The target is a GlxA family transcriptional regulator from Streptomyces, or possibly one domain of it.

Target sequence: RDVARELVVFMARPGGQSQFSARLAPRTARHPVVRRVMDAVGADPAAPHSLESLAVAVGVSARHLSRLFRAETGTTTGQYVESVRLEAAQVLLESGDDPVDTVARASGFGSSETMRRVFQHALGIAPTAYRARFRTTTPHGLA

Starting nanobody, numbered sequentially like the target: DVQLVESGGGLVQPGGSLRLSCAASESNFGFIVIAWYRQGPGEQRELVAVIFSTGRTNYADSVKGRFTISRDNAKNMVYLLMSNLRPEDTAVYYCNRLFGDPWGQGTQVTVSS

In silico complex, binder last:
């Protein structure tokens, strides 16, 4: 019965450093422009971070940012934004009891249906099941 | 569903090294959170290492400092570099999404005593 709890303990690790935290920034990129994009996305995952808006924010063309970001990270800014949003949603699911719709809006997915599809694709699990695996059971007798 | 195929297992002496590979058929691979699991003889499957879509990693205490998970998004590959191998690392190793349900055949790693 504790296979799911063993996975949660590995990821939650009481008494150790959590490397699972959604707030933890990715590896520092060597290119200053890419680092600025990653920092901006990490600071506010729910903001509309289009390729165009990020390019304006860091002072390059969208085409240049797209090529540079892929060269430095192996992924796109859009995929990176969704990855950061995924981690933000994981933190909210782990640390609170907000409804899934509220978590989806706060983390930047917009809707619980979108967040569910992303969770299923990226992690293999639905958001409600994810939360359940990070929780202790409700104390007996509590209604 | 994402299809993931493990390879790179084999027989190795204690103290040796081996690199396992995890190939994905999915083009959007860089978004997927990939984990390596292992199952030794008569044991339950255990989580060994995780690489998140942001590039962050996490390791089981039993392998920390000896194993390194990495990804190459251009090739749709995840790797597990295992160093300083011990007989207790003998297991079938599987890669999957962190909470994925259908499992592949895995790849056998045997560390001879």
């Amino acid at each position: 019965r504790d296979v799911a709890r063993e996975l949660v303990v590995f990821m939650a690790r009481p008494g150790g450093q959590s490397q699972f935290s959604a707030r933890l920034a990715p590896r520092t990129a060597r290119h200053p422009v890419v680092r600025r994009v990653m920092d901006a996305v990490g600071a506010d995952p729910a903001a509309p971070h289009s390729l165009e808006s990020l390019a304006v924010a860091v002072g390059v063309s969208a085409r240049h940012l797209s090529r540079l970001f892929r060269a430095e990270t192996g992924t796109t800014t859009g995929q990176y934004v969704e990855s950061v949003r995924l981690e933000a949603a994981q933190v909210l699911l782990e640390s609170g009891d907000d409804p899934v719709d509220t978590v989806a809006r706060a983390s930047g997915f917009g809707s619980s249906e979108t967040m569910r599809r992303v969770f299923q694709h990226a992690l293999g699990i639905a958001p409600t099941a994810y939360r359940a695996r990070f929780r202790t059971t409700t104390p007996h007798g509590l209604a | 569903d994402v299809q993931l195929v493990e390879s790179g297992g084999g027989l190795v002496q204690p103290g040796g090294s081996l690199r396992l590979s995890c190939a994905a058929s999915e083009s959007n691979f860089g978004f997927i959170v990939i984990a390596w699991y292992r199952q030794g003889p008569g044991e339950q499957r255990e989580l060994v290492a995780v690489i998140f879509s942001t590039g962050r990693t996490n390791y089981a205490d039993s392998v920390k400092g000896r194993f390194t998970i990495s990804r190459d998004n251009a090739k749709n590959m995840v790797y597990l570099l295992m160093s300083n191998l011990r007989p207790e690392d003998t297991a079938v190793y599987y890669c999957n999404r962190l909470f994925g349900d259908p499992w592949g055949q895995g790849t056998q790693v045997t560390v001879s005593s």

All structures and effects described here are computed, and none has been confirmed by experiment.

## Phe52→Tyr/Arg97→Asn/Leu98→Ile

The first mutant, Phe52→Tyr/Arg97→Asn/Leu98→Ile, was predicted to bind far worse than its parent, the starting nanobody. In the parent, Phe52 in CDR2 and Leu98 in CDR3 lay against target Met11, while Arg97 hydrogen-bonded to the backbone of target Gln120 and His121. Asparagine may be too short for those bonds, but the mutant could not be placed reliably and no single change can be blamed.

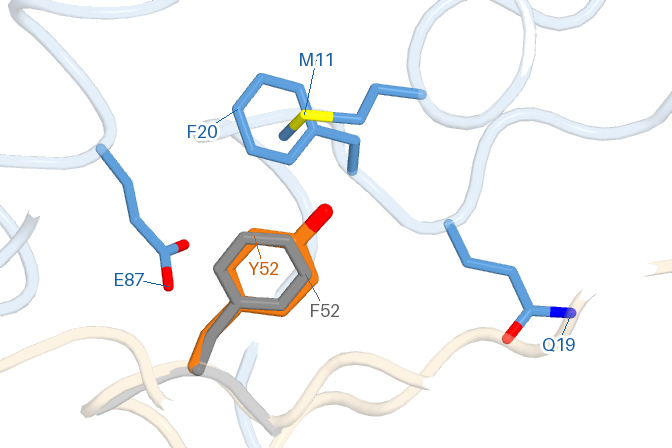
Phe52→Tyr overlaid on the parent's pose near target Met11 and Phe20, with the old side chain gray, the new one orange and target residues blue. These views use one predicted model apiece and draw its polar contacts as dashes; the text counts only contacts that most of the models share.

## Arg56→Tyr

Arg56→Tyr in CDR2 was predicted to weaken binding sharply. The arginine had rested against target Leu24, and a stiff aromatic ring may fit poorly where that flexible chain lay. No dependable model of the complex emerged to check this.

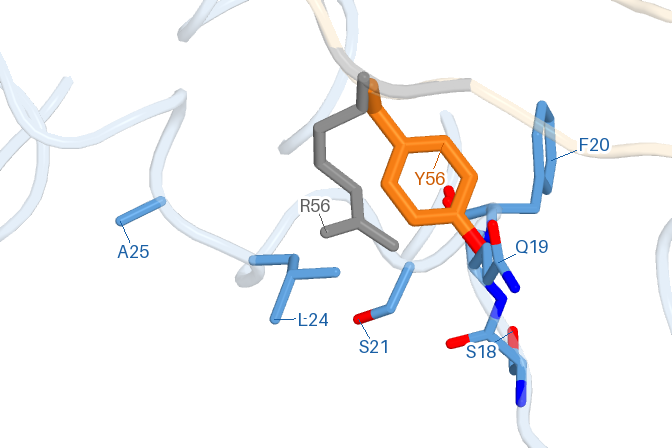
Arg56→Tyr overlaid on the parent's pose near target Phe20 and Leu24.

## Phe52→Trp/Arg97→His

With Phe52→Trp/Arg97→His, predicted binding fell steeply and the binding mode was unresolved. Tryptophan could crowd target Met11, and histidine lacks arginine's reach toward the target backbone at Gln120 and His121. As in the first mutant, the effects of the two positions could not be separated.

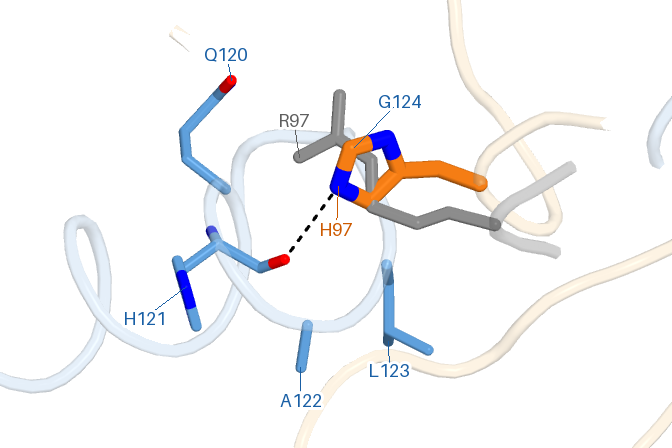
Arg97→His beside target Gln120, His121 and Leu123.

## Phe31→Ile

Phe31→Ile in CDR1 was predicted to strengthen binding. Isoleucine kept the ring's contacts with target Glu82 and Ala122 but exchanged Val118 and His121 for Ser83 and Leu86, suggesting that a compact hydrophobic group settled well between these helices. Binder Asn28 gained a hydrogen bond to target Glu82, while binder Ser53 lost its bond to target Ser83 but stayed in contact. This mutant became the parent.

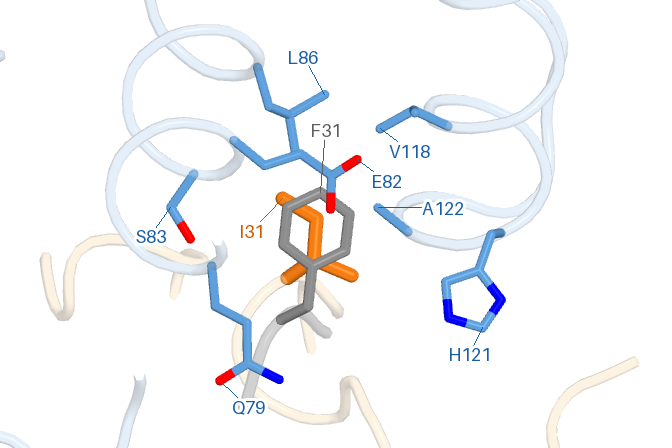
Phe31→Ile among target Glu82, Ser83, Leu86 and Ala122.

## Phe99→Tyr

The CDR3 mutant Phe99→Tyr was predicted to bind worse. Phenylalanine had nestled among target Leu7, Leu123, Ile125, Tyr130 and Arg133, with a backbone hydrogen bond to Leu123. Tyrosine gained a backbone bond to Arg133 but lost Leu7 and Leu123 as the nanobody shifted. The added hydroxyl probably suited this largely nonpolar pocket poorly.

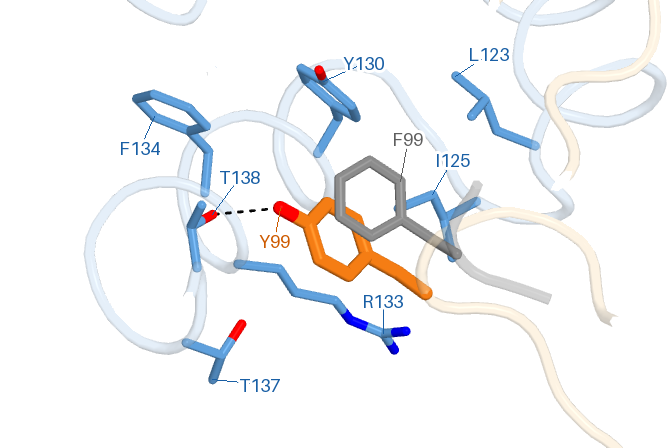
Phe99→Tyr near target Leu123, Ile125, Tyr130 and Arg133.

## Ser53→Arg

Ser53→Arg in CDR2 brought a large predicted loss of binding and left no trustworthy pose. The small serine had sat directly against target Ser83, so there may have been too little room for a long, charged side chain.

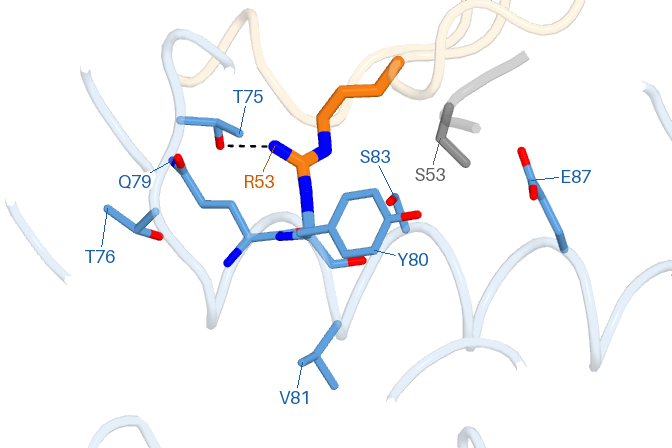
Ser53→Arg near target Gln79, Tyr80 and Ser83.

## Ile31→Tyr/Thr54→Lys/Asn58→Val

Ile31→Tyr/Thr54→Lys/Asn58→Val was predicted to bind much worse. Besides putting a polar ring beside target Leu86, it removed two CDR2 side chains that formed hydrogen bonds: Thr54 to target Glu87, and Asn58 to the backbone of target Phe10. Without a credible model, their separate costs remained unknown.

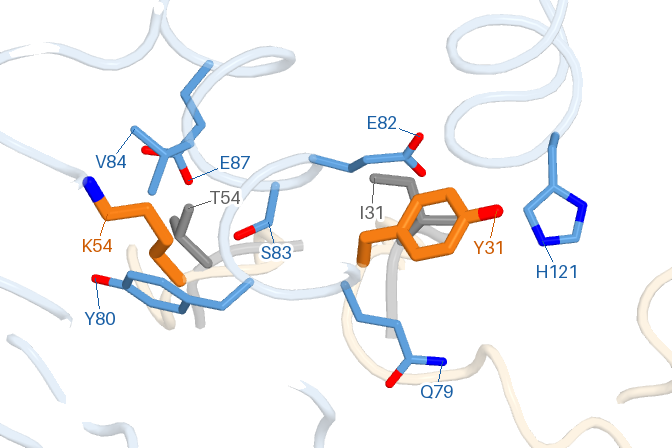
Ile31→Tyr and Thr54→Lys near target Glu82, Ser83 and Glu87.

## Ile31→Lys

Ile31→Lys was predicted to weaken binding greatly. Lysine formed a salt bridge with target Glu82 and touched Gln79, but gave up Ser83, Leu86 and Ala122. The nanobody also moved, bringing its Arg56 close to the like-charged target Arg27. A new ion pair apparently could not replace hydrophobic packing here.

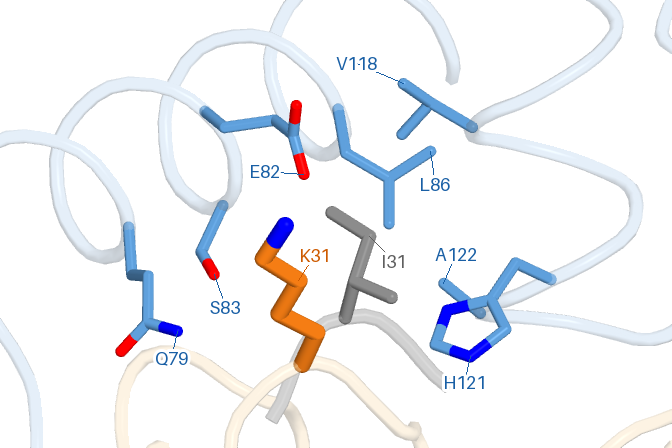
Ile31→Lys near target Gln79, Glu82 and Leu86.

## Ser27→Tyr/Tyr59→Leu/Phe99→Ile

Predicted binding was far weaker for Ser27→Tyr/Tyr59→Leu/Phe99→Ile, whose position on the target was uncertain. Binder Ser27 had made no consistent contact, and Tyr59 only grazed target Phe10. Losing the Phe99 ring from its pocket is therefore the likeliest cause, although that change was not tested alone.

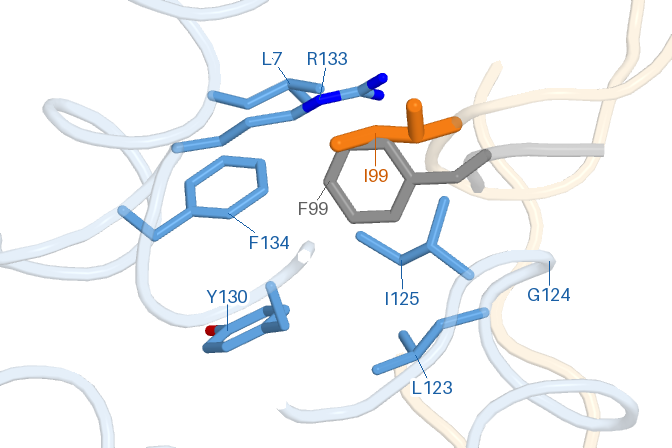
Phe99→Ile among target Leu7, Leu123, Ile125 and Tyr130.

## Ser53→Asn/Tyr59→Gly

The mutant Ser53→Asn/Tyr59→Gly was predicted to bind worse. Asn53 added a hydrogen bond to target Ser83, but Gly59 no longer brushed target Phe10. In CDR1, Ile31 lost target Leu86 and Asn28 lost its bond to target Glu82. Either extra bulk at 53 or a looser backbone at 59 could have been responsible.

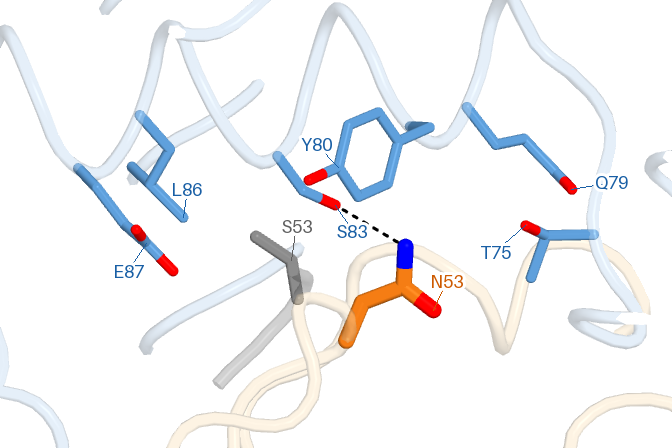
Ser53→Asn near target Tyr80, Ser83 and Leu86.

## Ile31→Phe/Asn58→Ser/Gly100→Asn

Ile31→Phe/Asn58→Ser/Gly100→Asn left predicted binding about the same, and the parent was retained. In a shifted pose, Phe31 regained target Val118 and His121, Ser58 left target Phe10 for the C-terminal Leu142 and Ala143, and Asn100 bonded to the backbone of target Leu123. These gains may have been offset as binder Ile32 and Leu98 lost target His121 and Leu123, respectively.

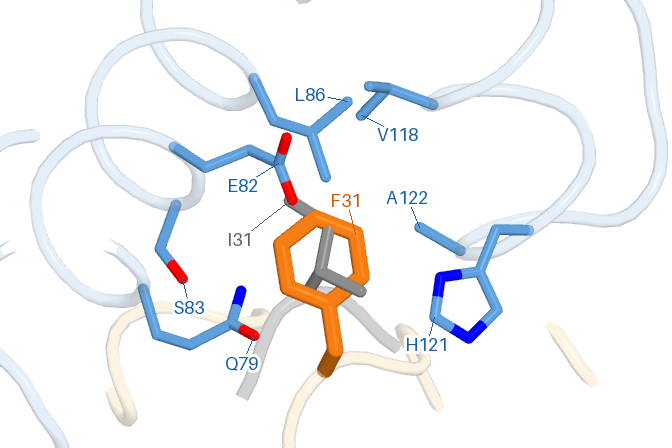
Ile31→Phe among target Glu82, Leu86, Val118 and His121.

## Glu26→Ile/Asn28→Asp/Ile32→Leu

Together, the CDR1 changes Glu26→Ile/Asn28→Asp/Ile32→Leu were predicted to strengthen binding. Residue 28 switched its hydrogen bond from target Glu82 to His121, a plausible move for an aspartate, which glutamate would repel. Leu32 maintained the packing against His121, while Ile26 touched it more lightly than Glu26 had. Binder Ser53 also recovered its bond to target Ser83. All three changes passed into the new parent, their individual contributions unresolved.

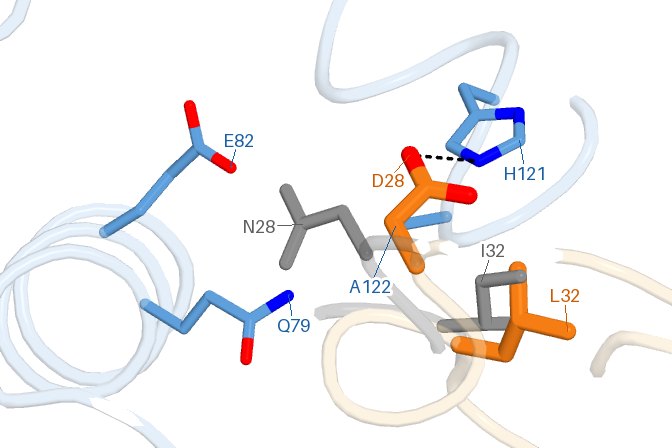
Asn28→Asp and Ile32→Leu near target Glu82 and His121.

## Asp28→Ile/Val33→Ile/Phe99→Tyr

Asp28→Ile/Val33→Ile/Phe99→Tyr was predicted to bind far worse and yielded no convincing complex. Isoleucine at 28 could not reproduce aspartate's bond to target His121. At 33, it added bulk where valine had touched target Leu123 and shared a backbone bond with Ala122. Tyr99 had already been unfavorable alone and may have contributed again.

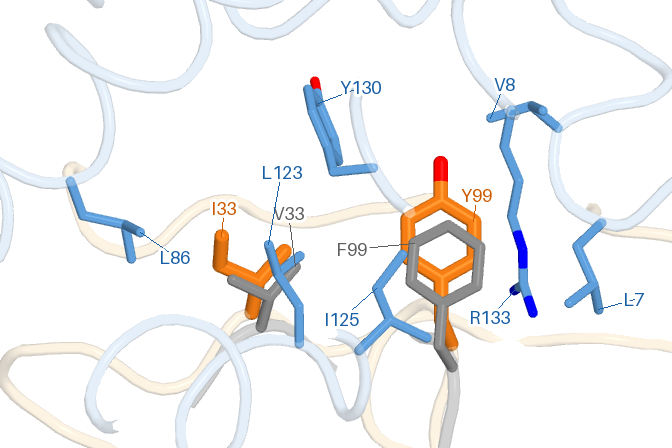
Phe99→Tyr and Val33→Ile near target Leu7, Leu86 and Leu123.

## Thr54→Trp

Thr54→Trp was predicted to weaken binding severely. Threonine had fitted against target Leu24, Ser83, Val84 and Glu87, hydrogen-bonding to the last. Tryptophan kept only a packing contact with Glu87, and neighboring binder Ser53 lost its packing against target Ser83. The indole was probably too large for this niche.

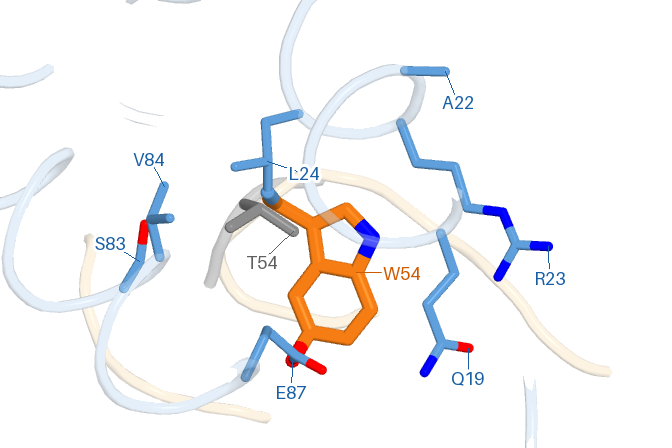
Thr54→Trp near target Leu24, Ser83, Val84 and Glu87.

## Phe52→Met/Ser53→Gly

Phe52→Met/Ser53→Gly was predicted to bind better and became the parent. Methionine kept the contact with target Met11 and also reached Glu87, whereas glycine gave up serine's hydrogen bond to target Ser83. Binder Thr54 gained target Tyr80, binder Asn58 gained target Phe20, and framework Asn73 bonded to the backbone of target Thr73. The slimmer, more flexible pair may have let CDR2 seat more closely.

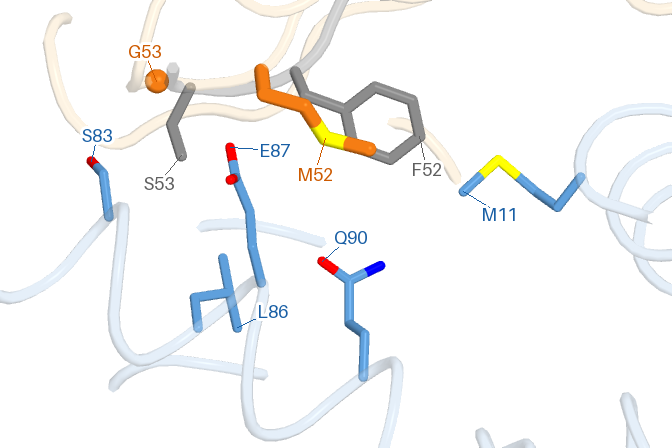
Phe52→Met and Ser53→Gly near target Met11, Ser83 and Glu87.

## Arg56→His

Arg56→His made little difference to predicted binding and was not kept. In this parent, arginine touched target Leu24 and formed a salt bridge with Glu87. Histidine instead touched Phe20 and hydrogen-bonded to Glu87, apparently an even trade. Its smaller ring may explain why it fared differently from tyrosine, although that was tested in an earlier parent.

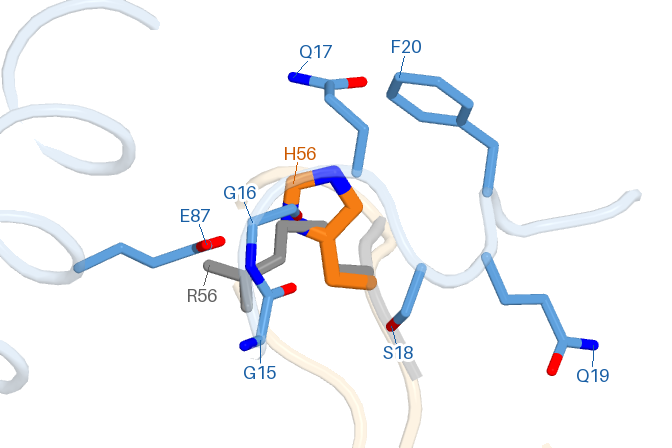
Arg56→His near target Phe20 and Glu87.

## Asn58→Tyr

Asn58→Tyr was predicted to be roughly neutral, so the parent stood. Tyrosine stayed against target Phe10 and added Met11, but lost Phe20 and asparagine's bond to the Phe10 backbone. Binder Val50 also lost target Phe10, so the ring seems to have redistributed packing without improving it.

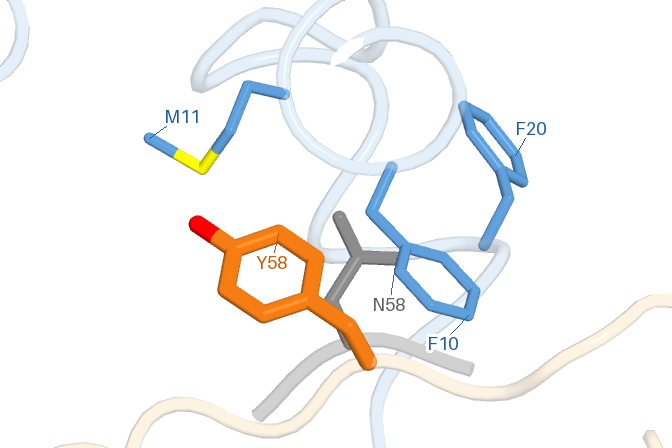
Asn58→Tyr beside target Phe10, Met11 and Phe20.

## Asn58→Gln

With Asn58→Gln, predicted binding was essentially unchanged, and asparagine was retained. The longer amide moved its hydrogen bond from the backbone of target Phe10 to that of Met11, and packed against Met11 in place of Phe20. One set of contacts appeared to substitute for the other.

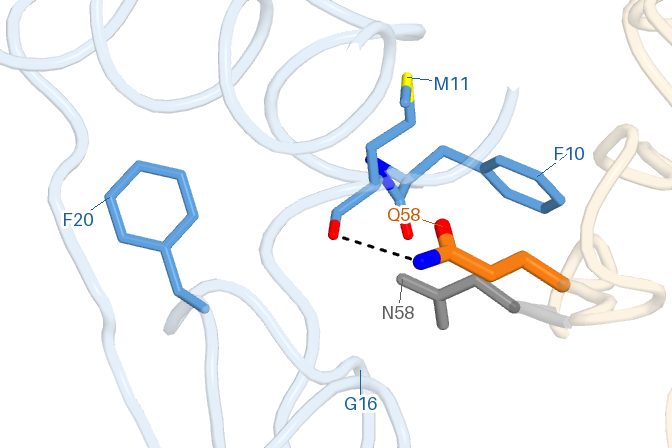
Asn58→Gln beside target Phe10, Met11 and Phe20.

## What the target wants from a binder

The best design carried Glu26→Ile/Asn28→Asp/Phe31→Ile/Ile32→Leu/Phe52→Met/Ser53→Gly. It had a confidently modelled interface and was predicted to bind far better than the starting nanobody.

Final sequence: DVQLVESGGGLVQPGGSLRLSCAASISDFGILVIAWYRQGPGEQRELVAVIMGTGRTNYADSVKGRFTISRDNAKNMVYLLMSNLRPEDTAVYYCNRLFGDPWGQGTQVTVSS

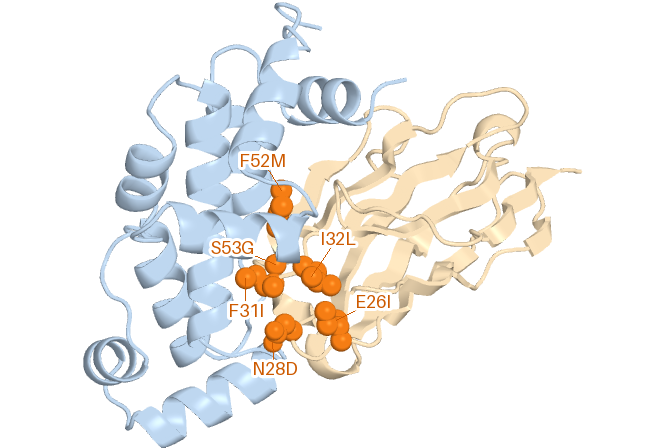
The whole final complex, with the target pale blue, the binder pale orange and the side chains that differ from the start as orange spheres.

In CDR3, the predictions favor Phe99 in the pocket around target Leu7, Leu123, Ile125 and Tyr130, with Leu98 alongside. They also favor keeping Arg97 bonded to the target backbone at Gln120 and His121, although it was only changed in combination.

In CDR1, they favor a compact hydrophobic residue at 31, facing target Glu82 and Ala122. Binder Ile26, Asp28 and Leu32 gathered around target His121, with Asp28 bonding to target Gln79 in the final model, while Val33 paired its backbone with target Ala122.

In CDR2, they favor flexible Met52 with tiny Gly53, and a small hydrogen-bonding Thr54 against target Glu87. Arginine or histidine at 56 could partner that same glutamate, and position 58 accepted asparagine, glutamine or tyrosine beside target Phe10.

The predictions argue against lysine at 31, bulky side chains at 53 or 54, tyrosine at 56 and an added hydroxyl at 99. Across these mutants, a new hydrogen bond or salt bridge was no assurance of better predicted binding when close packing was lost.